# Designing an antibody Fv against a BrnT family toxin

The target was a BrnT family toxin from Pseudomonadota: MKDEANKAKHGLPLDLGSEVFDGPFIEEQDDRKDYGETRFVATGPVASLADRICVVVYTWRDAKRRLISFRKANDEEIARYRNSHP

The starting Fv, with VH and VL each numbered sequentially, was: VH: EVQLVESGGGLVQPGGSLRLSCAASGFTFSVYYMNWVRQAPGKGLEWVGEILTEDDNYTTHYAESVKGRFTISRDDSKNSLYLQMNSLKTEDTAVYYCARLTDWLDLGDNPEDQKDPWGQGTTVTVSS VL: DIVMTQTPLSLSVTPGQPASISCKSSQSLVLAFGHTALNWVLQKPGQSPQRLIYEVSNRLSGVPDRFSGSGSGTDFTLKISRVEAEDVGVYYCMQQKKDPTFGQGTKLEIK

Predicted complex (target, then binder):
Amino acid sequence: MKDEANKAKHGLPLDLGSEVFDGPFIEEQDDRKDYGETRFVATGPVASLADRICVVVYTWRDAKRRLISFRKANDEEIARYRNSHP
Amino acid sequence: EVQLVESGGGLVQPGGSLRLSCAASGFTFSVYYMNWVRQAPGKGLEWVGEILTEDDNYTTHYAESVKGRFTISRDDSKNSLYLQMNSLKTEDTAVYYCARLTDWLDLGDNPEDQKDPWGQGTTVTVSS
Amino acid sequence: DIVMTQTPLSLSVTPGQPASISCKSSQSLVLAFGHTALNWVLQKPGQSPQRLIYEVSNRLSGVPDRFSGSGSGTDFTLKISRVEAEDVGVYYCMQQKKDPTFGQGTKLEIK
């Protein structure tokens, strides 16, 4: 169901987002809304997508990441990642 | 085709109640946050509130001007969004739009993300 | 709430000439992760609103490239390089850093 929801929104399976954490990534806390939990946004390359820079949103559950959404990065997000990882 | 269609507007006296509906089609309604936005006659746009998804426990947020009087709900099995308006005031007179207002975090390069539907609106008139 | 202030509130433009609309927020629209949550919305006469631009400068699909957004922090600008008759309507800036708020709107008319 989570993969189907992410495919419906972004055209990608949610589980693919775990690959962001296999390499270097930038991360910030998402405090835009009261989600009832602490959420994070991570940006980094995804090997299965030919190292395309992607964005994954997640929260922590019992020392394990629970992925919430996953999409390809837009041009500004790619530039931000590149500037921090020259 | 992506569509949002509002209904349930009408004339109501101050202090009265009214329930608006919004029927969604052409996209997977249950995975998107949904919003109500209103426009008083001759005025600009004013956000009314939002409802998140089942994954977010259907959490709602409201503009201060309507907090405590309006309640947003959704029925994902019917692709429907609702606005229950209680204790209506004359300043609530407006055209009410339902809108996805897709958050930039969800606005990627997927063609579905680039759609940002609004309904045609339903008119609420609060008058003595 | 984050207050959005637009100038001018009304603009009359000769077809083919440029137009520029300013939007100022009461606080920075920069999010914790570096994004800037500023949008531009157009409402054409007799129509529902439609988003034109998200994250300051990114055009949604189908929006002509004569529309461009710029700015940072608290000061933002929408420009139309050559105004056409179909561009008439009311333009709103809208922030999504917190619960959304709109500017007062700028009515664009053809002179």

All structures, and the direction of every shift in binding, came from computation and were never checked by experiment.

1. The first design made the change VL Ala32Gly in CDR-L1, where the alanine had only grazed target Glu28, Gln29 and Asp31. This variant was predicted to bind no differently from the starting design, which was kept. Glycine retained just the faint contact with target Glu28, so the methyl group had probably contributed little.

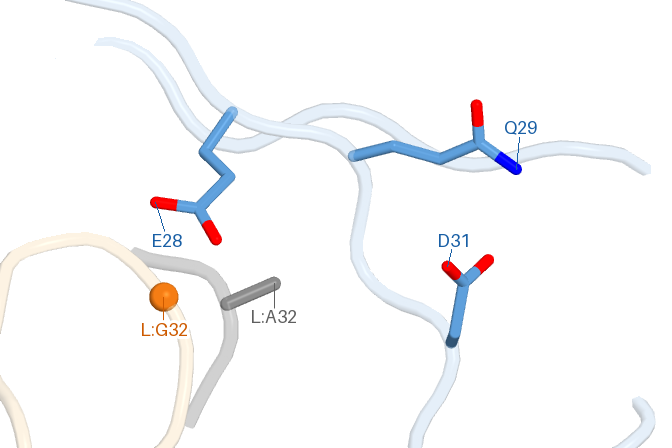
VL Ala32Gly, with the old side chain in gray, the new residue in orange, and target Glu28, Gln29 and Asp31 in blue. Here and below, any dashes link polar atoms that lie close in one sampled model; the discussion ignores those that don't recur across predictions.

2. Next came VH Asp106Ile in CDR-H3. The aspartate had rested against target Lys9 and His10, forming a salt bridge with the lysine. Once isoleucine was in place, the Fv was expected to bind more loosely. Its position could not be modelled reliably, but removing the lysine's charge partner was a plausible cause.

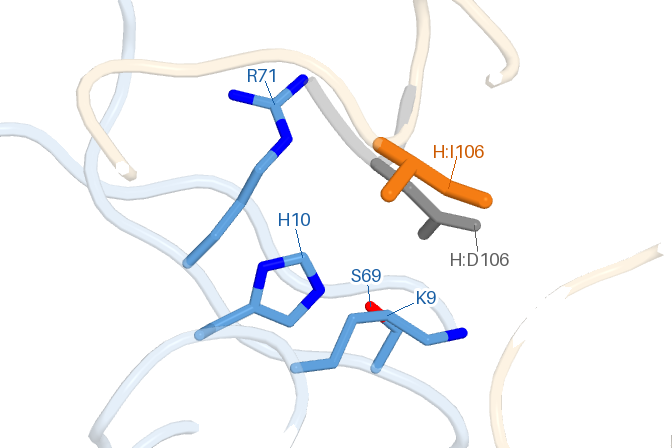
VH Asp106Ile with target Lys9, His10, Ser69 and Arg71.

3. This design combined VH Asp109Glu, VH Glu112Asp and VL Tyr54Phe. VH Asp109 had paired with target Arg52 and touched Lys72, while VH Glu112 and VL Tyr54 had brushed target Ala8 and Asn74, respectively. With these applied, predicted binding was maintained, and they were set aside. The longer glutamate added a salt bridge to target Lys72, but both faint contacts vanished and VH Asp106 left target His10. Gains and losses may have cancelled.

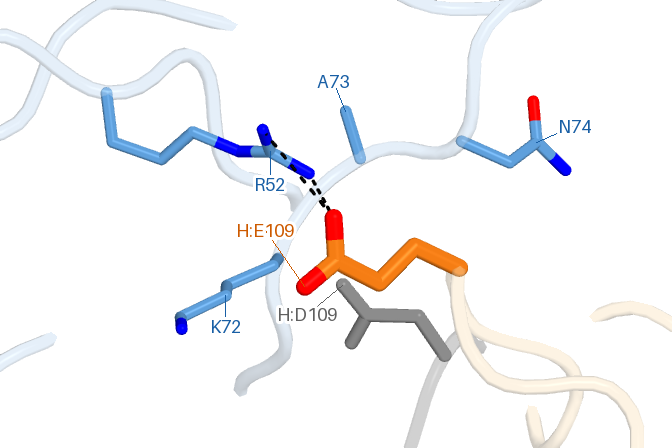
VH Asp109Glu with target Arg52, Lys72, Ala73 and Asn74.

4. VL Ala32Arg returned to the alanine that skimmed target Glu28, Gln29 and Asp31. Set against the best design so far, still the original, it was computed to be an equivalent binder. Arginine met target Asp31 in a salt bridge, whose benefit was perhaps spent on desolvating the charges and ordering a flexible side chain.

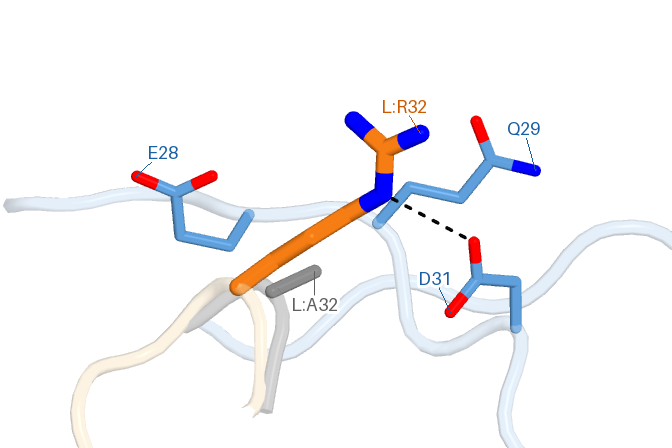
VL Ala32Arg with target Glu28, Gln29 and Asp31.

5. VL Glu55His, in CDR-L2, replaced an acid lying near another acid, target Glu76. The variant was predicted to be no different in binding, and the original stayed. Histidine grazed target Glu76, VL His35 hydrogen-bonded to that residue, and VH Leu107 gained a backbone hydrogen bond to target Asn74. The contacts did not explain why this brought no gain.

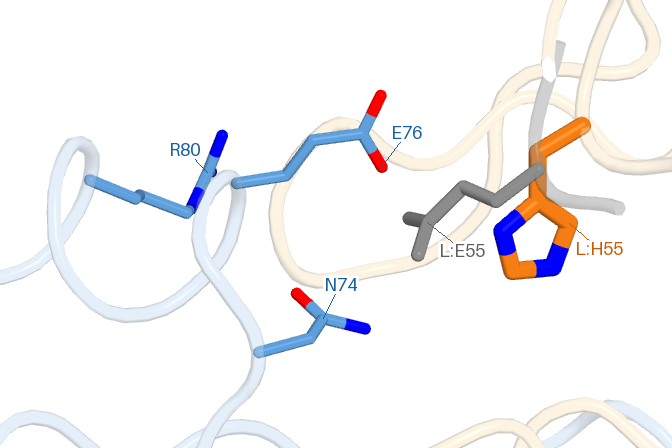
VL Glu55His with target Asn74, Glu76 and Arg80.

6. VL Ala32Phe and VL His35Arg in CDR-L1 came together with VL Asp99Tyr in CDR-L3. The alanine had made only glancing contacts, the histidine had hydrogen-bonded to target Glu77, and the aspartate had lacked a steady partner. Once these changes were adopted, the Fv was predicted to bind more tightly, and all three were carried forward. VL Phe32 nestled among target Glu28, Asp30, Arg32 and Val41. VL Arg35 formed a salt bridge with target Glu77, though near the like charges of Arg71 and Arg80. VL Tyr99 lay along target Lys33 and hydrogen-bonded to the Asp34 backbone. The rings probably helped by covering the nonpolar parts of this charged surface, but no single change could be credited.

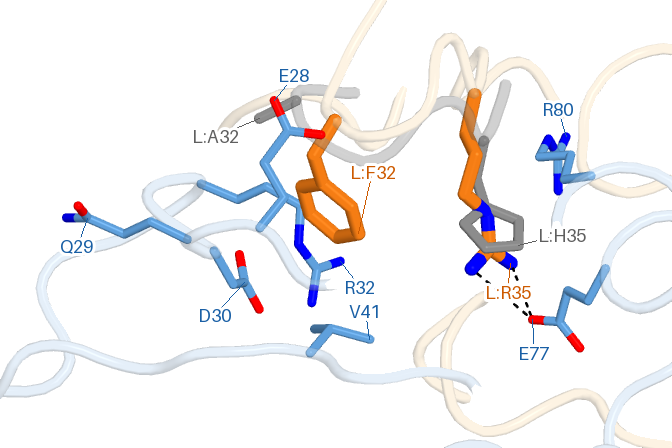
VL His35Arg and VL Ala32Phe with target Glu28, Asp30, Arg32, Val41, Glu77 and Arg80.

7. VH Asp56Asn, in CDR-H2, neutralized an aspartate that paired with target Arg39 but also sat near target Glu37. With it applied, modelled binding was maintained, and the aspartate stayed. Asparagine hydrogen-bonded to the backbone of target Tyr35, which, together with relief from repulsion, may have offset the lost salt bridge.

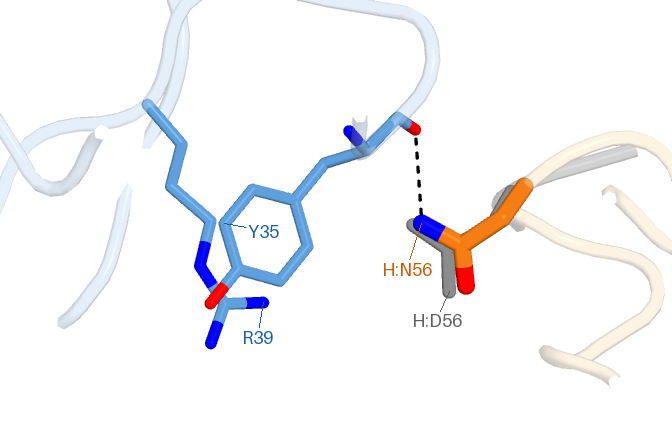
VH Asp56Asn with target Tyr35 and Arg39.

8. Next door, VH Asp55Glu lengthened an acid that by then formed a salt bridge with target Arg66. Set against the best design so far, this was a stronger predicted binder, and it was kept. Glutamate preserved the bridge and also leaned on target Lys2, suggesting that its extra methylene supplied useful reach.

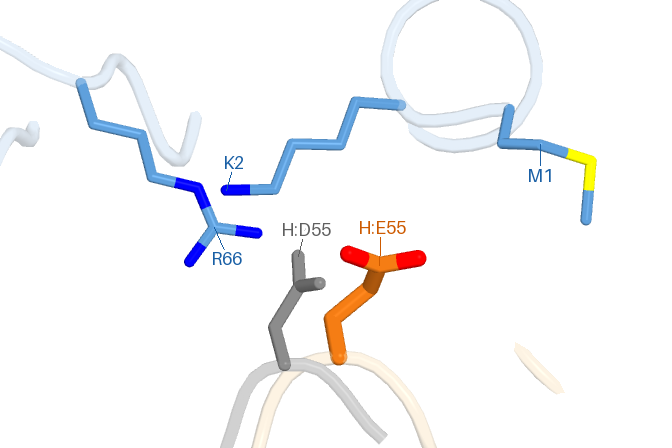
VH Asp55Glu with target Met1, Lys2 and Arg66.

9. VH Asp56Asn was tried again, now beside VH Glu55, with the aspartate still paired to target Arg39. This variant was computed to be a weaker binder than the best design so far. Asparagine again traded the bridge for a hydrogen bond to the target Tyr35 backbone. Here the aspartate had shown no close approach to target Glu37, so there was perhaps no repulsion left to relieve.

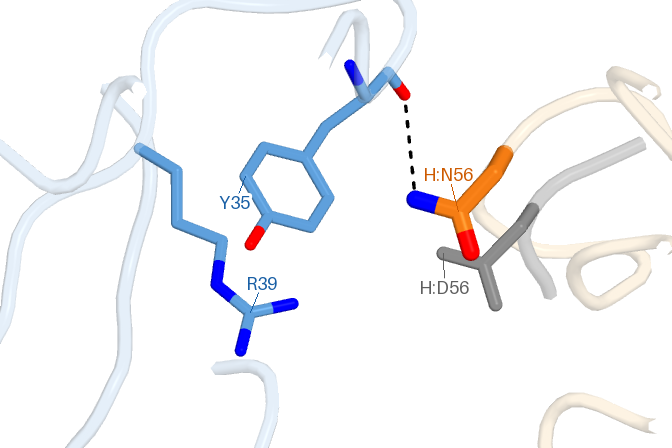
VH Asp56Asn beside target Tyr35 and Arg39.

10. VH Asp56Gln put a longer amide in place of the same partner of target Arg39. Once it was introduced, the Fv was predicted to hold the target more loosely. Glutamine settled against target Tyr35, and VH Glu55 lost touch with target Lys2. Again, a neutral contact seemed a poor substitute for the charge pair in this background.

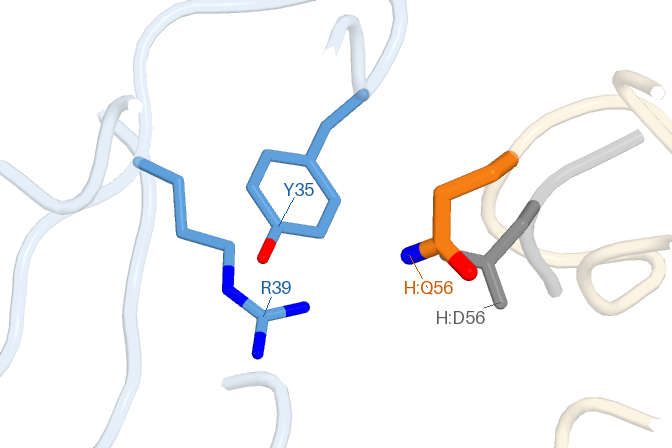
VH Asp56Gln with target Tyr35 and Arg39.

11. VH Leu107Ile changed a CDR-H3 residue that had only brushed target Asn74. With it applied, predicted binding was enhanced, and this became the best design so far. The residue now made a backbone hydrogen bond to target Asn74. Isoleucine branches close to the main chain, and may have steadied the loop in a suitable shape.

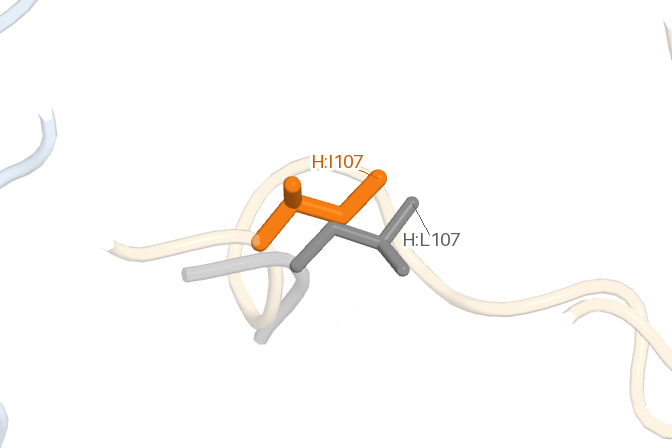
VH Leu107Ile, with no target residue near enough to be drawn.

12. VH Asp56Tyr, VH Trp104Glu and VL Phe33Trp arrived together. The aspartate had paired with target Arg39, and the tryptophan had covered target Arg32. The phenylalanine had lain across target Ile26, Glu27, Glu28 and Val41, with a backbone hydrogen bond to Glu28. Set against the best design so far, the variant was predicted to be far weaker. VH Tyr56 met target Tyr35 but offered Arg39 only a hydrogen bond, VH Glu104 hardly reached target Arg32, and VL Trp33 shifted from the target's Ile26–Glu28 strand toward Arg32 and Arg80. Any of these could have contributed.

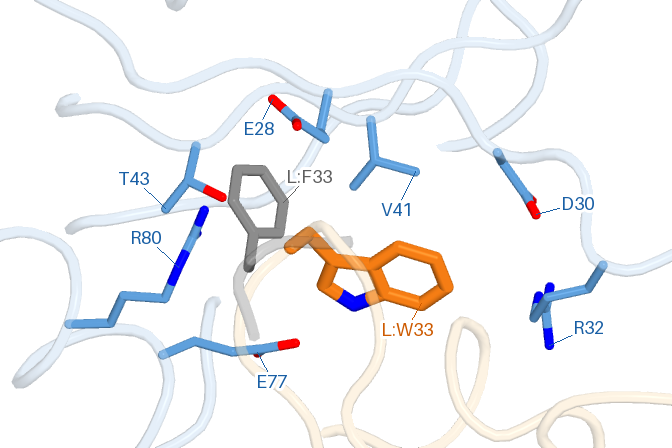
VL Phe33Trp with target Glu28, Arg32, Val41 and Arg80.

13. VH Gly108Ser was paired with VL Phe32Tyr. The glycine had skimmed target Arg71, Lys72 and Asn74, while the phenylalanine had sat among target Glu28, Asp30, Arg32 and Val41. This variant was computed to be a much weaker binder. Tyrosine kept only target Glu28, serine pressed against target Arg71, and VH Ile107 lost its hydrogen bond. The ring's site may have had no room for a hydroxyl, or the loop may have needed glycine.

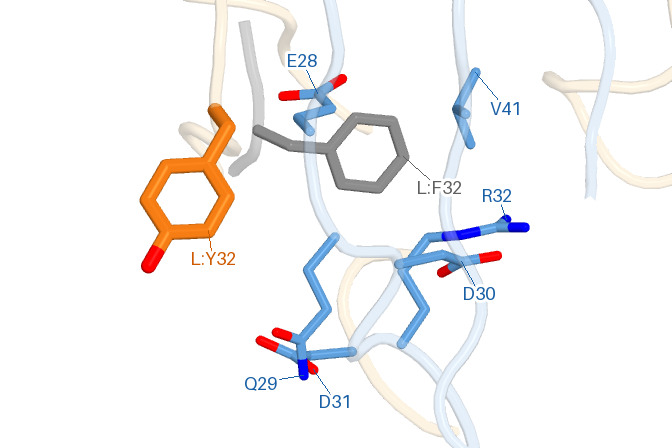
VL Phe32Tyr with target Glu28, Asp30, Arg32 and Val41.

14. VH Leu52Ile reshaped a CDR-H2 side chain resting on target Tyr35. Once it was made, the Fv was expected to bind far more loosely. Isoleucine found no lasting contact, and elsewhere VH Val31 lost its hydrogen bond to target Lys9, VH Tyr33 left target Lys33, and VH Leu105 left target Arg32. Moving the branch point apparently disturbed the fit across several loops.

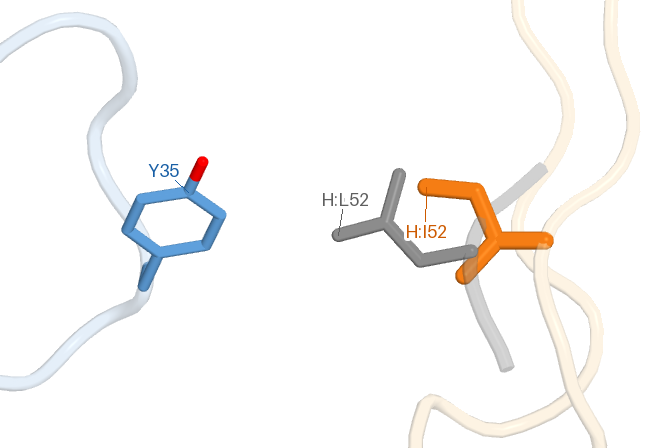
VH Leu52Ile with target Tyr35.

15. VH Tyr33Pro, in CDR-H1, replaced a ring lying against target Lys33. With it applied, modelled binding was reduced. Proline made no steady contact, and VH Leu52 parted from target Tyr35. The likely cost was the lost cover for the lysine's hydrocarbon stem, perhaps with some backbone strain.

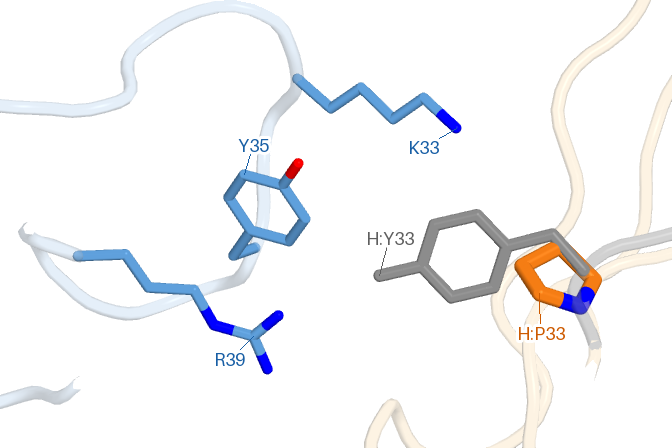
VH Tyr33Pro with target Lys33, Tyr35 and Arg39.

16. VH Glu50Tyr changed the CDR-H2 acid that formed a salt bridge with that same target Lys33. Compared with the best design so far, it was a weaker predicted binder. Tyrosine still touched the lysine, but the bridge was gone and VL Tyr99 lost its contact there. This lysine seemed to need a countercharge as well as neighboring rings.

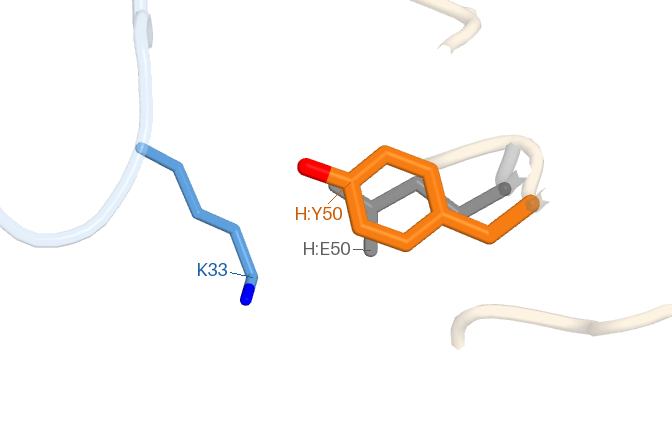
VH Glu50Tyr with target Lys33.

17. VH Leu105Val shortened a CDR-H3 residue that touched target Arg32 and Val41 and made a backbone hydrogen bond to Arg71. This variant was predicted to be weaker than the best design so far. Valine kept the other contacts but missed target Val41, probably for lack of length.

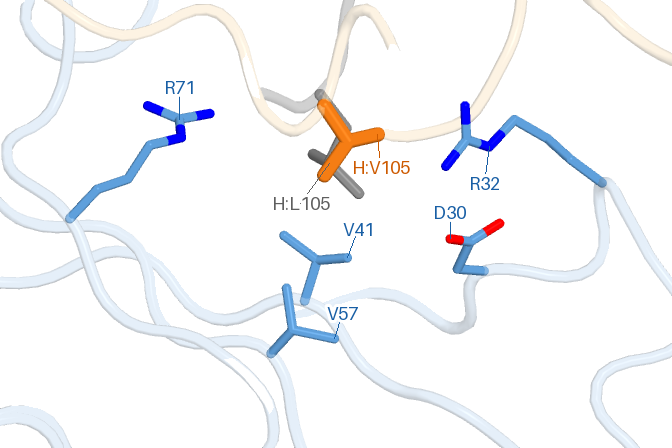
VH Leu105Val with target Arg32, Val41, Val57 and Arg71.

18. VH Gln114Leu in CDR-H3 came with VL Leu60Phe in CDR-L2. Neither old residue had been in steady contact with the target. Once both changes were adopted, the Fv was predicted to bind more tightly, and they were kept. The new residues also lacked steady contacts, leaving the gain unexplained.

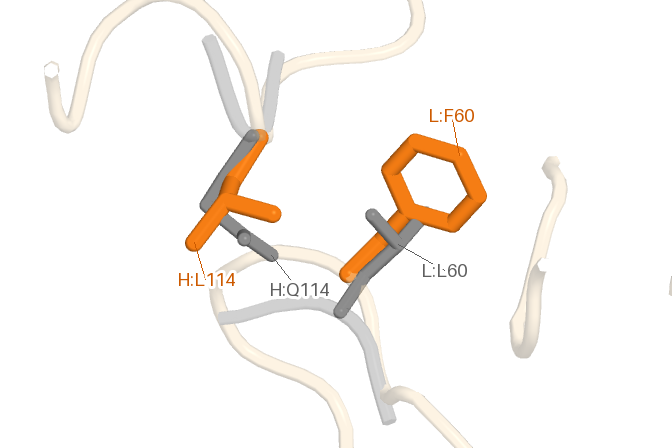
VH Gln114Leu and VL Leu60Phe, with no target residue near enough to be drawn.

Design 18 was the best overall, with a confidently modelled interface and far better predicted binding than the start. It carried Asp55Glu, Leu107Ile and Gln114Leu in VH, and Ala32Phe, His35Arg, Leu60Phe and Asp99Tyr in VL.

Its sequence was: VH: EVQLVESGGGLVQPGGSLRLSCAASGFTFSVYYMNWVRQAPGKGLEWVGEILTEEDNYTTHYAESVKGRFTISRDDSKNSLYLQMNSLKTEDTAVYYCARLTDWLDIGDNPEDLKDPWGQGTTVTVSS VL: DIVMTQTPLSLSVTPGQPASISCKSSQSLVLFFGRTALNWVLQKPGQSPQRLIYEVSNRFSGVPDRFSGSGSGTDFTLKISRVEAEDVGVYYCMQQKKYPTFGQGTKLEIK

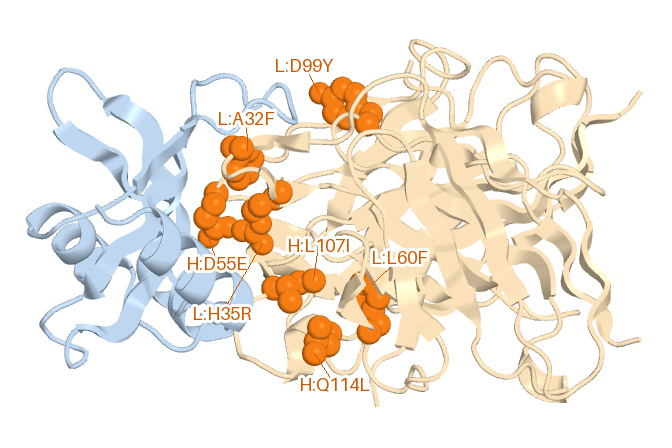
The final complex, with the target in pale blue, the Fv in pale orange, and side chains that differ from the start as orange spheres.

So what did this target want? The predictions favored acids facing its basic residues: VH Glu50 at target Lys33, VH Asp56 at target Arg39, VH Asp106 at target Lys9, and the longer VH Glu55 near target Lys2. VH Asp103 and Asp109 also paired with target Arg32 and Arg52, though their charges were never removed.

They also favored closely fitted rings and aliphatic side chains: VL Phe32, VL Phe33 and VH Leu105 around target Val41, VH Trp104 on target Arg32, VH Tyr33 and VL Tyr99 on target Lys33, and VH Leu52 on target Tyr35. VH Ile107 suited the backbone contact with target Asn74, and VL Arg35 paired with target Glu77. Support for VH Trp104 and these VL residues came only from combined changes.

The predictions argued against neutralizing the paired acids, shortening VH Leu105 or putting proline at VH 33 and, less certainly, against enlarging the CDR-L1 phenylalanines or VH Gly108. Even leucine and isoleucine were not interchangeable: the same swap improved predicted binding at VH 107 and sharply reduced it at VH 52.